# Nanobody variants against a Brachymonas Dabb family protein

The target was a Dabb family protein from Brachymonas, possibly a single domain of it.

Target sequence: MIKHIVIWSLHNPADAPRMKELLESCRHCVPGIITLEVGLRSDGLEANADIVLYSVFEDKAALDAYQDHPDHMAVKAKVKPMCSSRTVLDYAA

Starting nanobody, numbered sequentially rather than by an antibody scheme: QVQLVESGGGLVQAGGSLRLSCAASGSISRIRMMGWYRQAPGKQRELVAAILSDGETLYADSVKGRFTLSRDNAKNTVYLQMNSLKPEDTAVYYCNVDLTRDYWGQGTQVTVSS

A model of the two together, with the target as the first chain:
């Protein structure tokens, strides 16, 4: 399985609920997405970023299909101006 | 290793037209998306139009029916035809190309006088 973890900071933190909605719209855009979860800041928990994608794919081919899918690219185009930073770590587990 | 060459900006009267172009060159393997963003003074950068690898085109609601995005795949070039320009279209326009990472142009000024 491949874990695809992305953490963003936003120019305006108020955009976080909209960005979460956009990211979650891709939950079923390709076969082989096992998990797609979007997390926001929670009261009382430490955070130095604003939003996280935690996603699990069957294999690298499923991840690549997701990354290249037009529905995902449409979401990426819309969220891109919201983000001030992006950190990604993909790993096999 | 990717260069973007933007052209076509300038000053135009309301109701007029401009055509922007952006050519990508260098180590081009697979382009996932090409498009244009704009940023007006005091505002956040926004998507104007994008064309995806399958040919689907996205437009901001504010430009639908007035702007047309087209792509020449042989030249890795995207064109934005801007018609019926309004003063609120005044902004710096940035070309964006998505491969394995984002590439951004330097920006070109579009000014629409009333």
């Amino acid at each position: 399985m491949i874990k695809h973890i992305v953490i963003w900071s936003l120019h305006n933190p108020a955009d976080a609920p909209r960005m979460k909605e956009l990211l979650e719209s891709c939950r079923h855009c390709v076969p082989g997405i096992i998990t797609l979860e979007v997390g926001l800041r929670s009261d009382g928990l430490e955070a130095n970023a604003d939003i996280v994608l935690y996603s699990v794919f069957e294999d690298k081919a499923a991840l690549d299909a997701y990354q290249d899918h037009p529905d995902h690219m449409a979401v990426k185009a819309k969220v891109k101006p919201m983000c001030s930073s992006r950190t990604v770590l993909d790993y096999a587990a | 290793q990717v260069q973007l060459v933007e052209s076509g900006g300038g000053l135009v009267q309301a109701g007029g037209s401009l055509r922007l172009s952006c050519a990508a060159s260098g180590s081009i393997s697979r382009i996932r998306m090409m498009g244009w963003y704009r940023q007006a003074p005091g505002k956040q950068r926004e998507l104007v139009a994008a064309i995806l690898s399958d040919g689907e085109t996205l437009y901001a609601d504010s430009v639908k029916g007035r702007f047309t995005l087209s792509r020449d795949n042989a030249k890795n070039t995207v064109y934005l035809q801007m018609n019926s320009l309004k003063p609120e279209d005044t902004a710096v326009y940035y070309c964006n190309v998505d491969l394995t990472r984002d590439y951004w142009g330097q920006g070109t000024q579009v000014t629409v006088s009333s």

All structures and all shifts in binding were computed, and none was checked by experiment.

## Ser53→Phe + Glu56→Arg + Asp98→Phe

Predicted affinity following these changes was higher than at the start, and the variant became the reference. In the binder's CDR2, Glu56 had sat near the like-charged target Asp71; arginine formed a salt bridge there and packed against target Pro70. In CDR3, Phe98 gave up the aspartate's salt bridges to target Lys76 and Lys80, lying instead against Met73 and Lys76. Position 53 only grazed target Asp68 with either side chain. Better charge pairing and more nonpolar contact plausibly both helped, but their shares could not be separated.

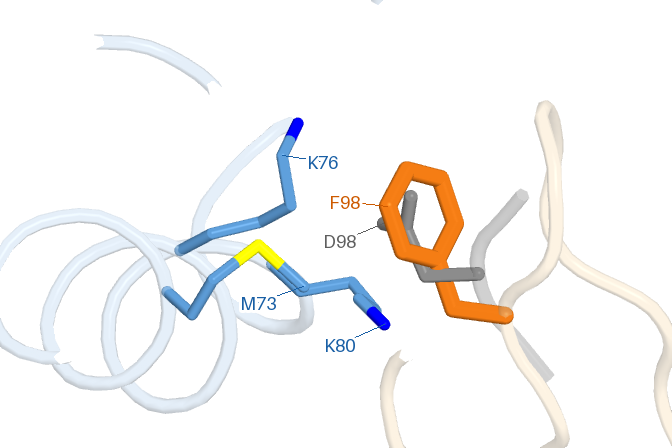
Asp98→Phe beside target Met73, Lys76 and Lys80, with the old side chain gray, the new one orange and target residues blue. Here and below, any dashes link polar atoms that lie close in one sampled model; only those that persist from model to model count as bonds in the text.

## Phe98→Arg

This variant was predicted to bind far worse, and the reference stayed. Phe98 had rested on target Met73 and Lys76, whereas the arginine variant could not be placed reliably. A positive charge so near the target's Lys76 and Lys80 was probably repelled.

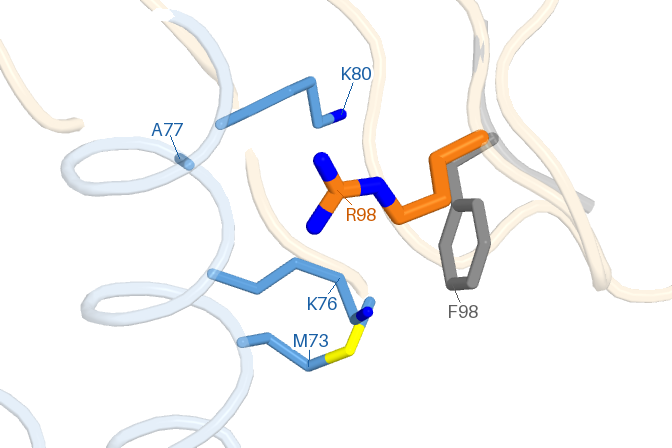
Phe98→Arg laid onto the reference pose, with target Met73, Lys76, Ala77 and Lys80.

## Arg32→Lys + Met33→Ile

With these CDR1 changes in the binder, predicted affinity rose, making this the new reference. Lys32 kept the salt bridge to target Asp68, lost the arginine's hydrogen bond to the Gln67 backbone and gained packing on Met73. Ile33 retained the methionine's contacts with target Met73 and Ala77 and added Lys76. A compact, branched side chain may have fitted this helical surface more snugly, though the pair was tested together.

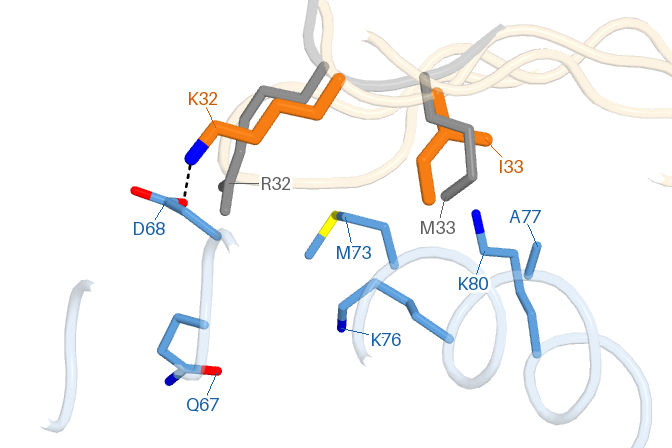
Arg32→Lys + Met33→Ile with target Gln67, Asp68, Met73, Lys76, Ala77 and Lys80.

## Leu52→Phe + Arg56→Glu

Computed affinity after this pair was much lower, so neither change was kept. Phe52 touched target Met73 and Ala74, as leucine had. Glu56 lost the salt bridge to target Asp71 and hardly reached Pro70, while the binder's Ile33, Asp54 and Phe98 each lost a contact. Restoring an acid near Asp71 was a likely cost, and the ring's bulk may have added to it.

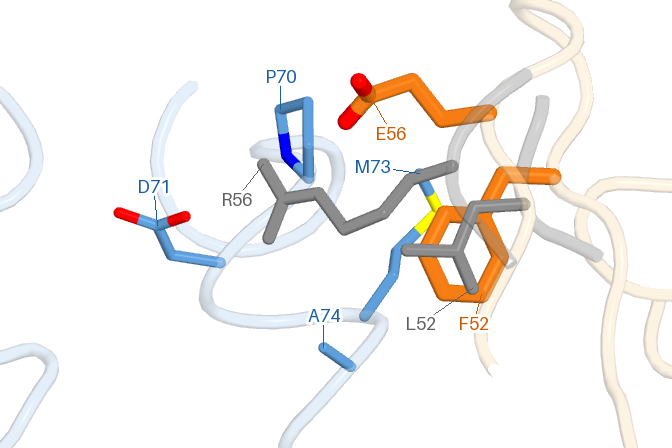
Leu52→Phe + Arg56→Glu with target Pro70, Asp71, Met73 and Ala74.

## Leu52→Ile

The Leu52→Ile variant bound better in the prediction and took over as the reference. Leucine had packed against target Met73 and Ala74; isoleucine held both and also reached Pro70. The two are equally large and similarly hydrophobic, so the gain probably came from shape, with the branch nearer the backbone suiting this patch.

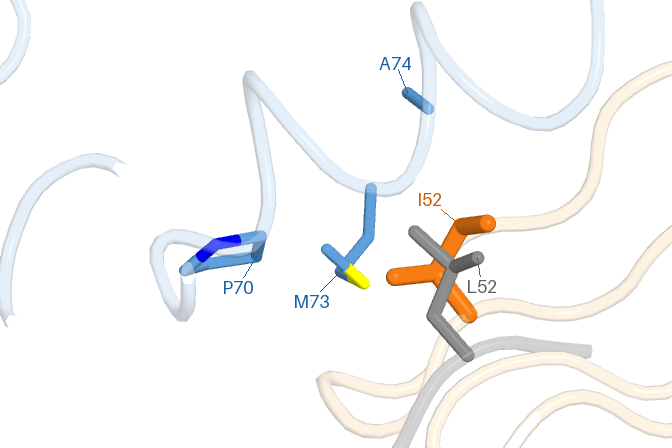
Leu52→Ile with target Pro70, Met73 and Ala74.

## Ile33→Phe + Ile52→Phe

When both isoleucines became phenylalanine, predicted affinity fell sharply, and the variant was dropped. Phe33 kept target Met73 but exchanged Lys76 and Ala77 for Lys80. Phe52 kept target Met73 and Ala74 but exchanged Pro70 for Ala77. The binder's Phe53 also came off Pro70, and its Phe98 off Met73. The larger rings seemed to disturb the neighboring packing.

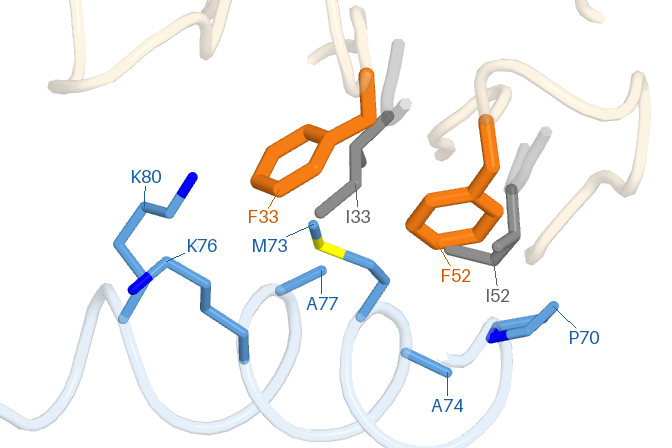
Ile33→Phe + Ile52→Phe with target Pro70, Met73, Ala74, Lys76, Ala77 and Lys80.

## Lys32→Arg

Predicted affinity following this reversal was essentially unchanged, and the reference kept Lys32. Both residues paired with target Asp68 and lay against Met73, so either long, positive side chain appeared adequate. This pointed to Ile33 as the likelier source of the earlier CDR1 gain.

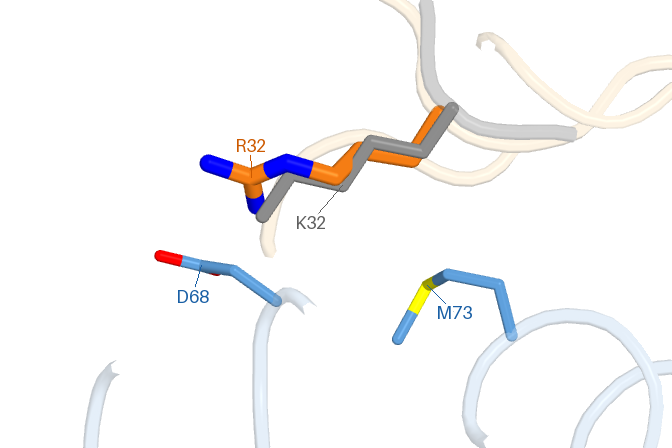
Lys32→Arg with target Asp68 and Met73.

## Phe53→Ser + Leu99→Ile + Thr100→Gly

For this variant, modelled binding was about the same, and the reference stood. Phe53 had by now settled against target Pro70 and Met73, whereas serine only brushed those residues and Asp68. The binder's CDR3 positions 99 and 100 made no lasting target contact before or after. The ring's packing therefore seemed dispensable.

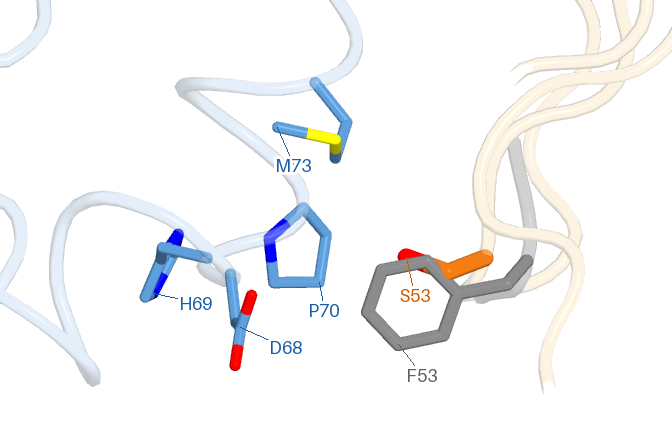
Phe53→Ser with target Asp68, His69, Pro70 and Met73.

## Asp54→Asn + Leu58→Pro

With this pair in the binder, predicted affinity dropped steeply, and it was not carried forward. Asp54 had packed against target Pro70, and Leu58 against Ala74 and Lys78; the variant gave no dependable pose. Proline has less reach than leucine and restricts the backbone, making it the likelier cause, although the asparagine could not be cleared.

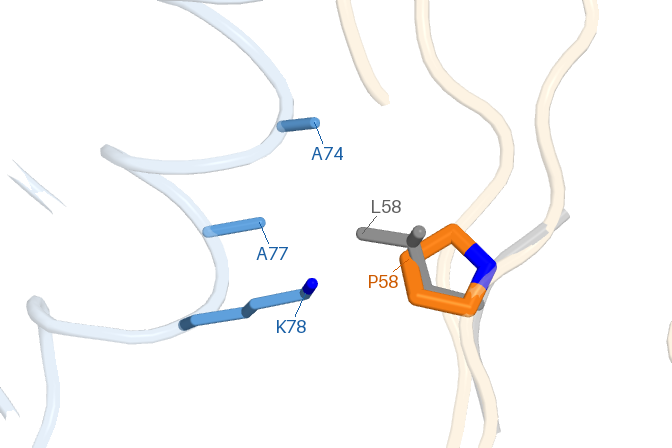
Leu58→Pro laid onto the reference pose, with target Ala74, Ala77 and Lys78.

## Asn96→Leu

Computed affinity after Asn96→Leu was about level, and asparagine was retained. Its hydrogen bond from CDR3 to target Lys80 gave way to leucine packing on the same residue. Lysine offers both a charged tip and a hydrocarbon stem, so one kind of contact may have compensated for the other.

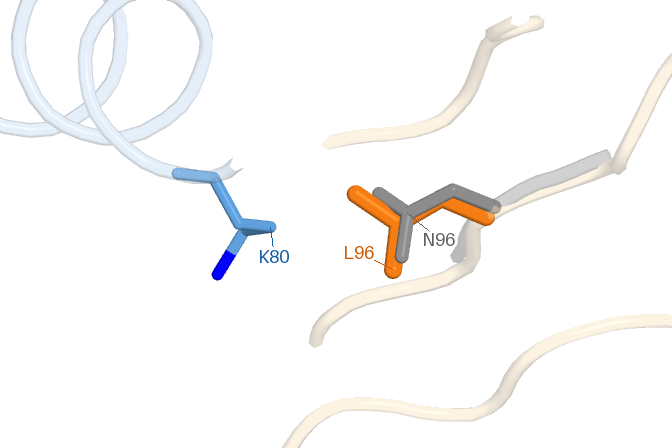
Asn96→Leu with target Lys80.

## Ile52→Val + Phe53→Leu + Leu58→Met

This CDR2 variant was expected to bind far worse and was set aside. Val52 kept only target Met73, losing Pro70 and Ala74. Leu53 made no stable contact in place of the ring's packing, while Met58 preserved the contacts with target Ala74 and Lys78. Since serine had been tolerated at 53, the shorter side chain at 52 was the leading suspect.

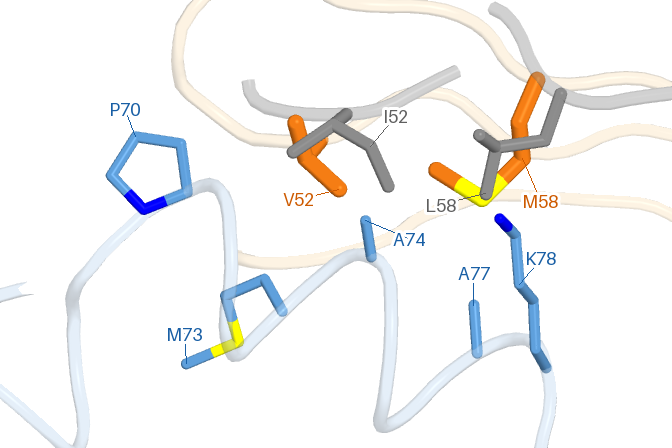
Ile52→Val + Leu58→Met with target Pro70, Met73, Ala74, Ala77 and Lys78.

## Ile52→Gly + Asn96→His

When these changes went in, predicted affinity fell a long way, and the reference remained. No trustworthy pose emerged. Glycine removed the side chain that had covered target Pro70, Met73 and Ala74, which could account for the loss. Histidine replaced a hydrogen-bond partner of target Lys80, and its own effect was unresolved.

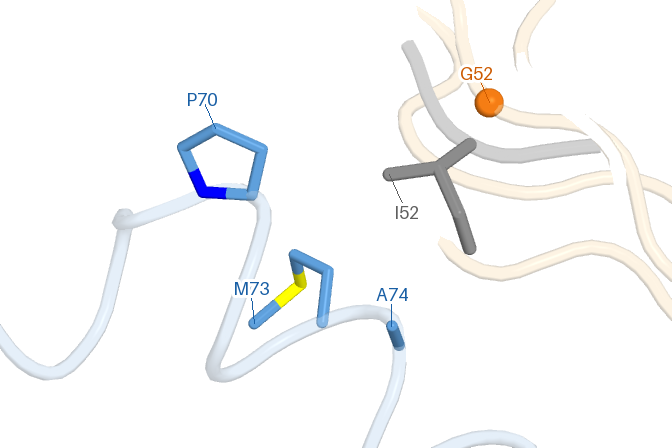
Ile52→Gly laid onto the reference pose, with target Pro70, Met73 and Ala74.

## Ile52→Trp

Predicted affinity following Ile52→Trp was far lower, and isoleucine stayed. The variant could not be docked with confidence. Tryptophan was probably too large for the space against target Pro70, Met73 and Ala74, in keeping with both Phe52 variants. Hydrophobicity alone was evidently not enough here.

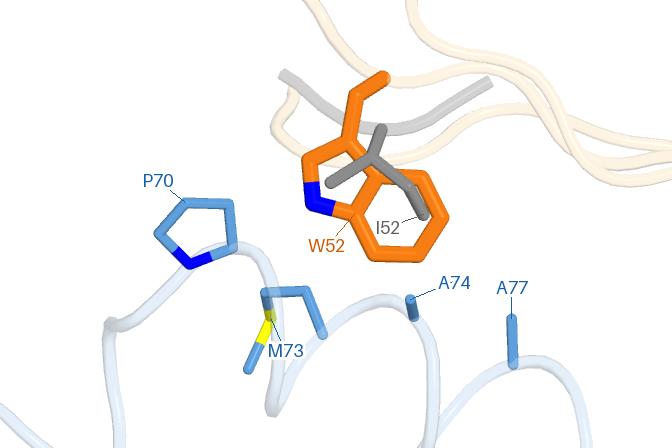
Ile52→Trp laid onto the reference pose, with target Pro70, Met73, Ala74 and Ala77.

## Arg56→Ile

The Arg56→Ile variant bound much worse in the model and was discarded. Isoleucine could not form the salt bridge to target Asp71 and scarcely met Pro70. The binder's Ile52 also lost target Ala74, and its Phe53 lost Pro70 and Met73. This single change suggested that arginine's charge and reach helped hold CDR2 against the helix, and that merely avoiding an acid was insufficient.

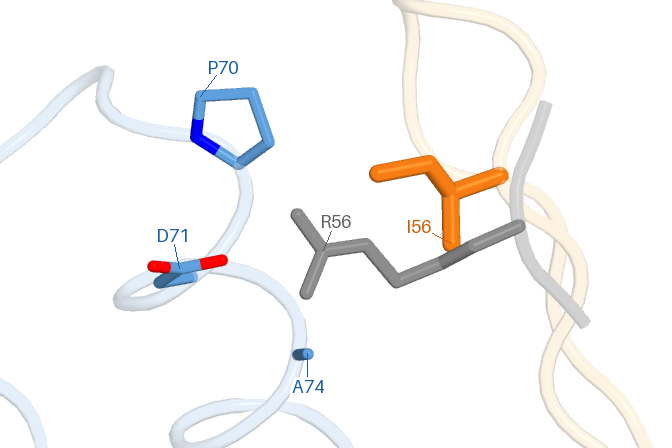
Arg56→Ile with target Pro70, Asp71 and Ala74.

## Ile33→Tyr + Phe53→Leu

With these two changes, computed affinity fell markedly, and the reference was kept. Tyr33 preserved isoleucine's contacts with target Met73, Lys76 and Ala77, and added packing and a hydrogen bond to Lys80. Leu53 again lost Pro70 and Met73, but Ser53 had done so with little apparent cost. The contacts thus did not explain the size of the drop; a ring at 33 may have been crowded, or leucine unsuitable at 53.

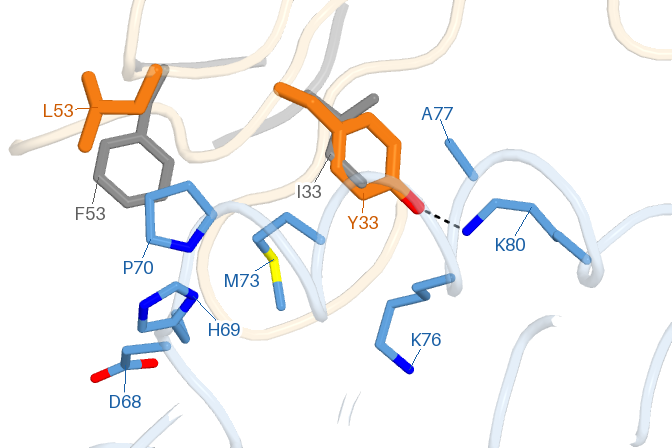
Ile33→Tyr + Phe53→Leu with target Asp68, His69, Pro70, Met73, Lys76, Ala77 and Lys80.

## Phe53→Leu + Phe98→Met + Asp102→His

Expected affinity after these changes was much lower, and none was adopted. The binding pose was too uncertain to interpret. Histidine removed the acid in CDR3 that had paired with target Lys80, while both rings that had lain against target Met73 were replaced by more flexible side chains. No one change could be singled out.

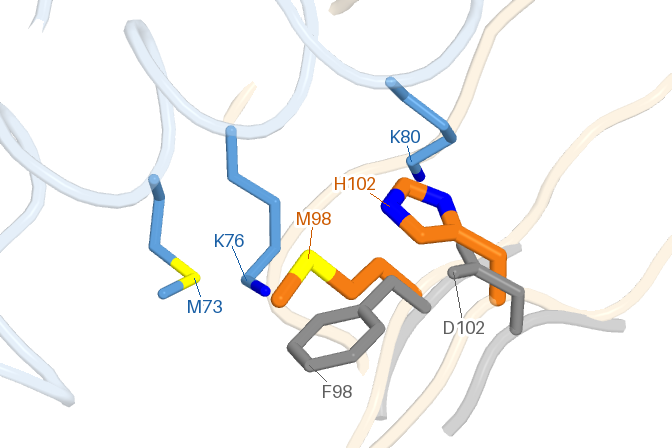
Phe98→Met + Asp102→His laid onto the reference pose, with target Met73, Lys76 and Lys80.

## Ile52→Arg + Leu58→Thr + Asp102→Tyr

This variant was predicted to bind far worse and did not replace the reference. It took a different pose, with Arg52 forming salt bridges to target Glu58 and Asp59, and Thr58 resting on target Pro31. Tyr102 left target Lys80 to pack against Ala65, Asp68, His69 and Pro70, hydrogen bonding to the Ala65 backbone. Putting a charge on the nonpolar patch while removing the Lys80 salt bridge probably undermined the original arrangement.

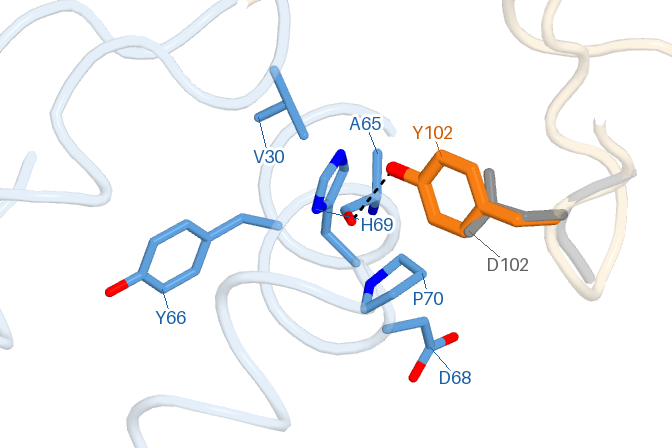
Asp102→Tyr with the old binder laid onto the new pose, showing target Val30, Ala65, Tyr66, Asp68, His69 and Pro70.

## Leu58→Pro + Phe98→Gln

When this pair was introduced, predicted affinity dropped sharply, leaving the reference in place. Pro58 lost target Ala74 and only skimmed Lys78. Gln98 traded the ring's packing on target Met73 and Lys76 for a hydrogen bond to Lys80. That polar contact apparently could not offset the loss of nonpolar contact at two positions.

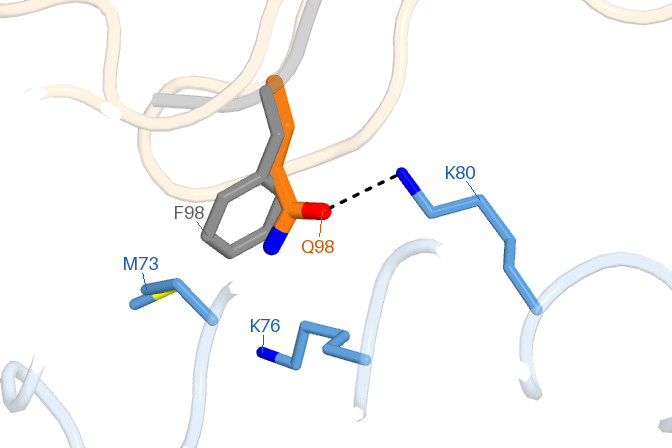
Phe98→Gln with target Met73, Lys76 and Lys80.

## Thr100→Gly

Predicted affinity following Thr100→Gly was practically unchanged, and threonine stayed. Neither residue made persistent contact with the target, consistent with this part of CDR3 lying outside the interface.

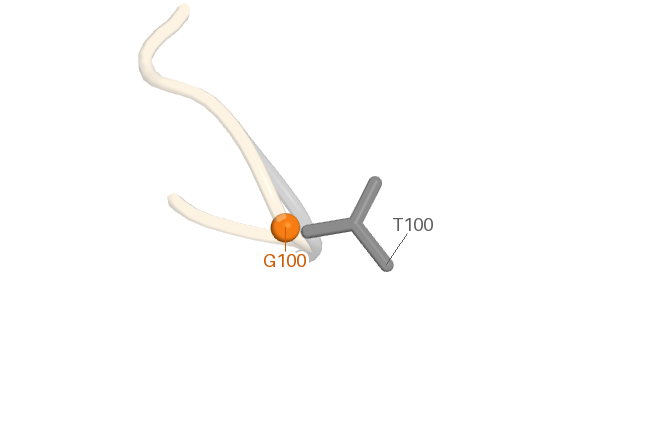
Thr100→Gly, with no target residue close enough to be drawn.

## The final design

The best design overall was the Leu52→Ile reference, carrying Arg32→Lys + Met33→Ile + Leu52→Ile + Ser53→Phe + Glu56→Arg + Asp98→Phe. It was predicted to bind far better than the starting nanobody, and its interface was modelled with confidence.

Final sequence: QVQLVESGGGLVQAGGSLRLSCAASGSISRIKIMGWYRQAPGKQRELVAAIIFDGRTLYADSVKGRFTLSRDNAKNTVYLQMNSLKPEDTAVYYCNVFLTRDYWGQGTQVTVSS

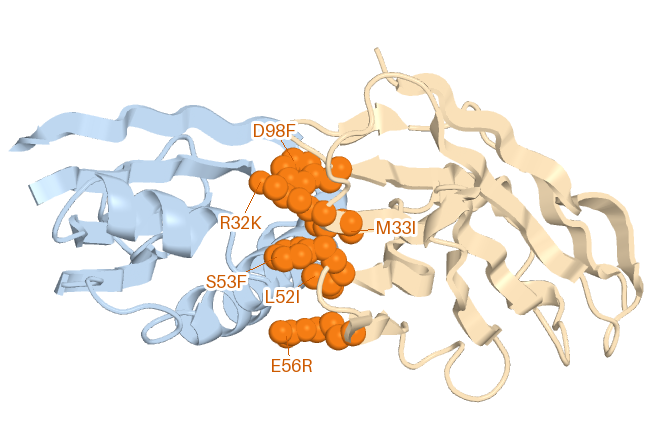
The whole final complex, with the target pale blue, the binder pale orange and side chains that differ from the start as orange spheres.

## What the predictions favored

The predictions favored close nonpolar packing on the target's helical Pro70, Met73, Ala74 and Ala77, with complementary charges around it. On the binder, that meant isoleucine at 33 and 52, phenylalanine at 98 and a hydrophobic side chain such as leucine at 58. Position 52 looked especially sensitive to shape: isoleucine beat leucine, and every variant with a smaller, aromatic or charged residue there fared far worse, though only tryptophan was tested alone.

Among the charges, binder Arg56 opposite target Asp71 had the clearest support. Lysine or arginine at 32 served target Asp68, and Asp102 paired with target Lys80, though it was only ever replaced alongside other changes. The framework's Tyr37, Gln44, Leu47 and Trp104 extended the interface over target Ala77, Lys78, Lys80, Pro81 and Asp15, but were never varied.

The binder tolerated leucine at 96, glycine at 100 and, within a combined variant, serine at 53 and isoleucine at 99. The predictions argued most directly against arginine at 98, tryptophan at 52 and giving up Arg56. Rings at 33, leucine at 53 and proline at 58 appeared only in combinations, but every one of those was predicted to bind far worse.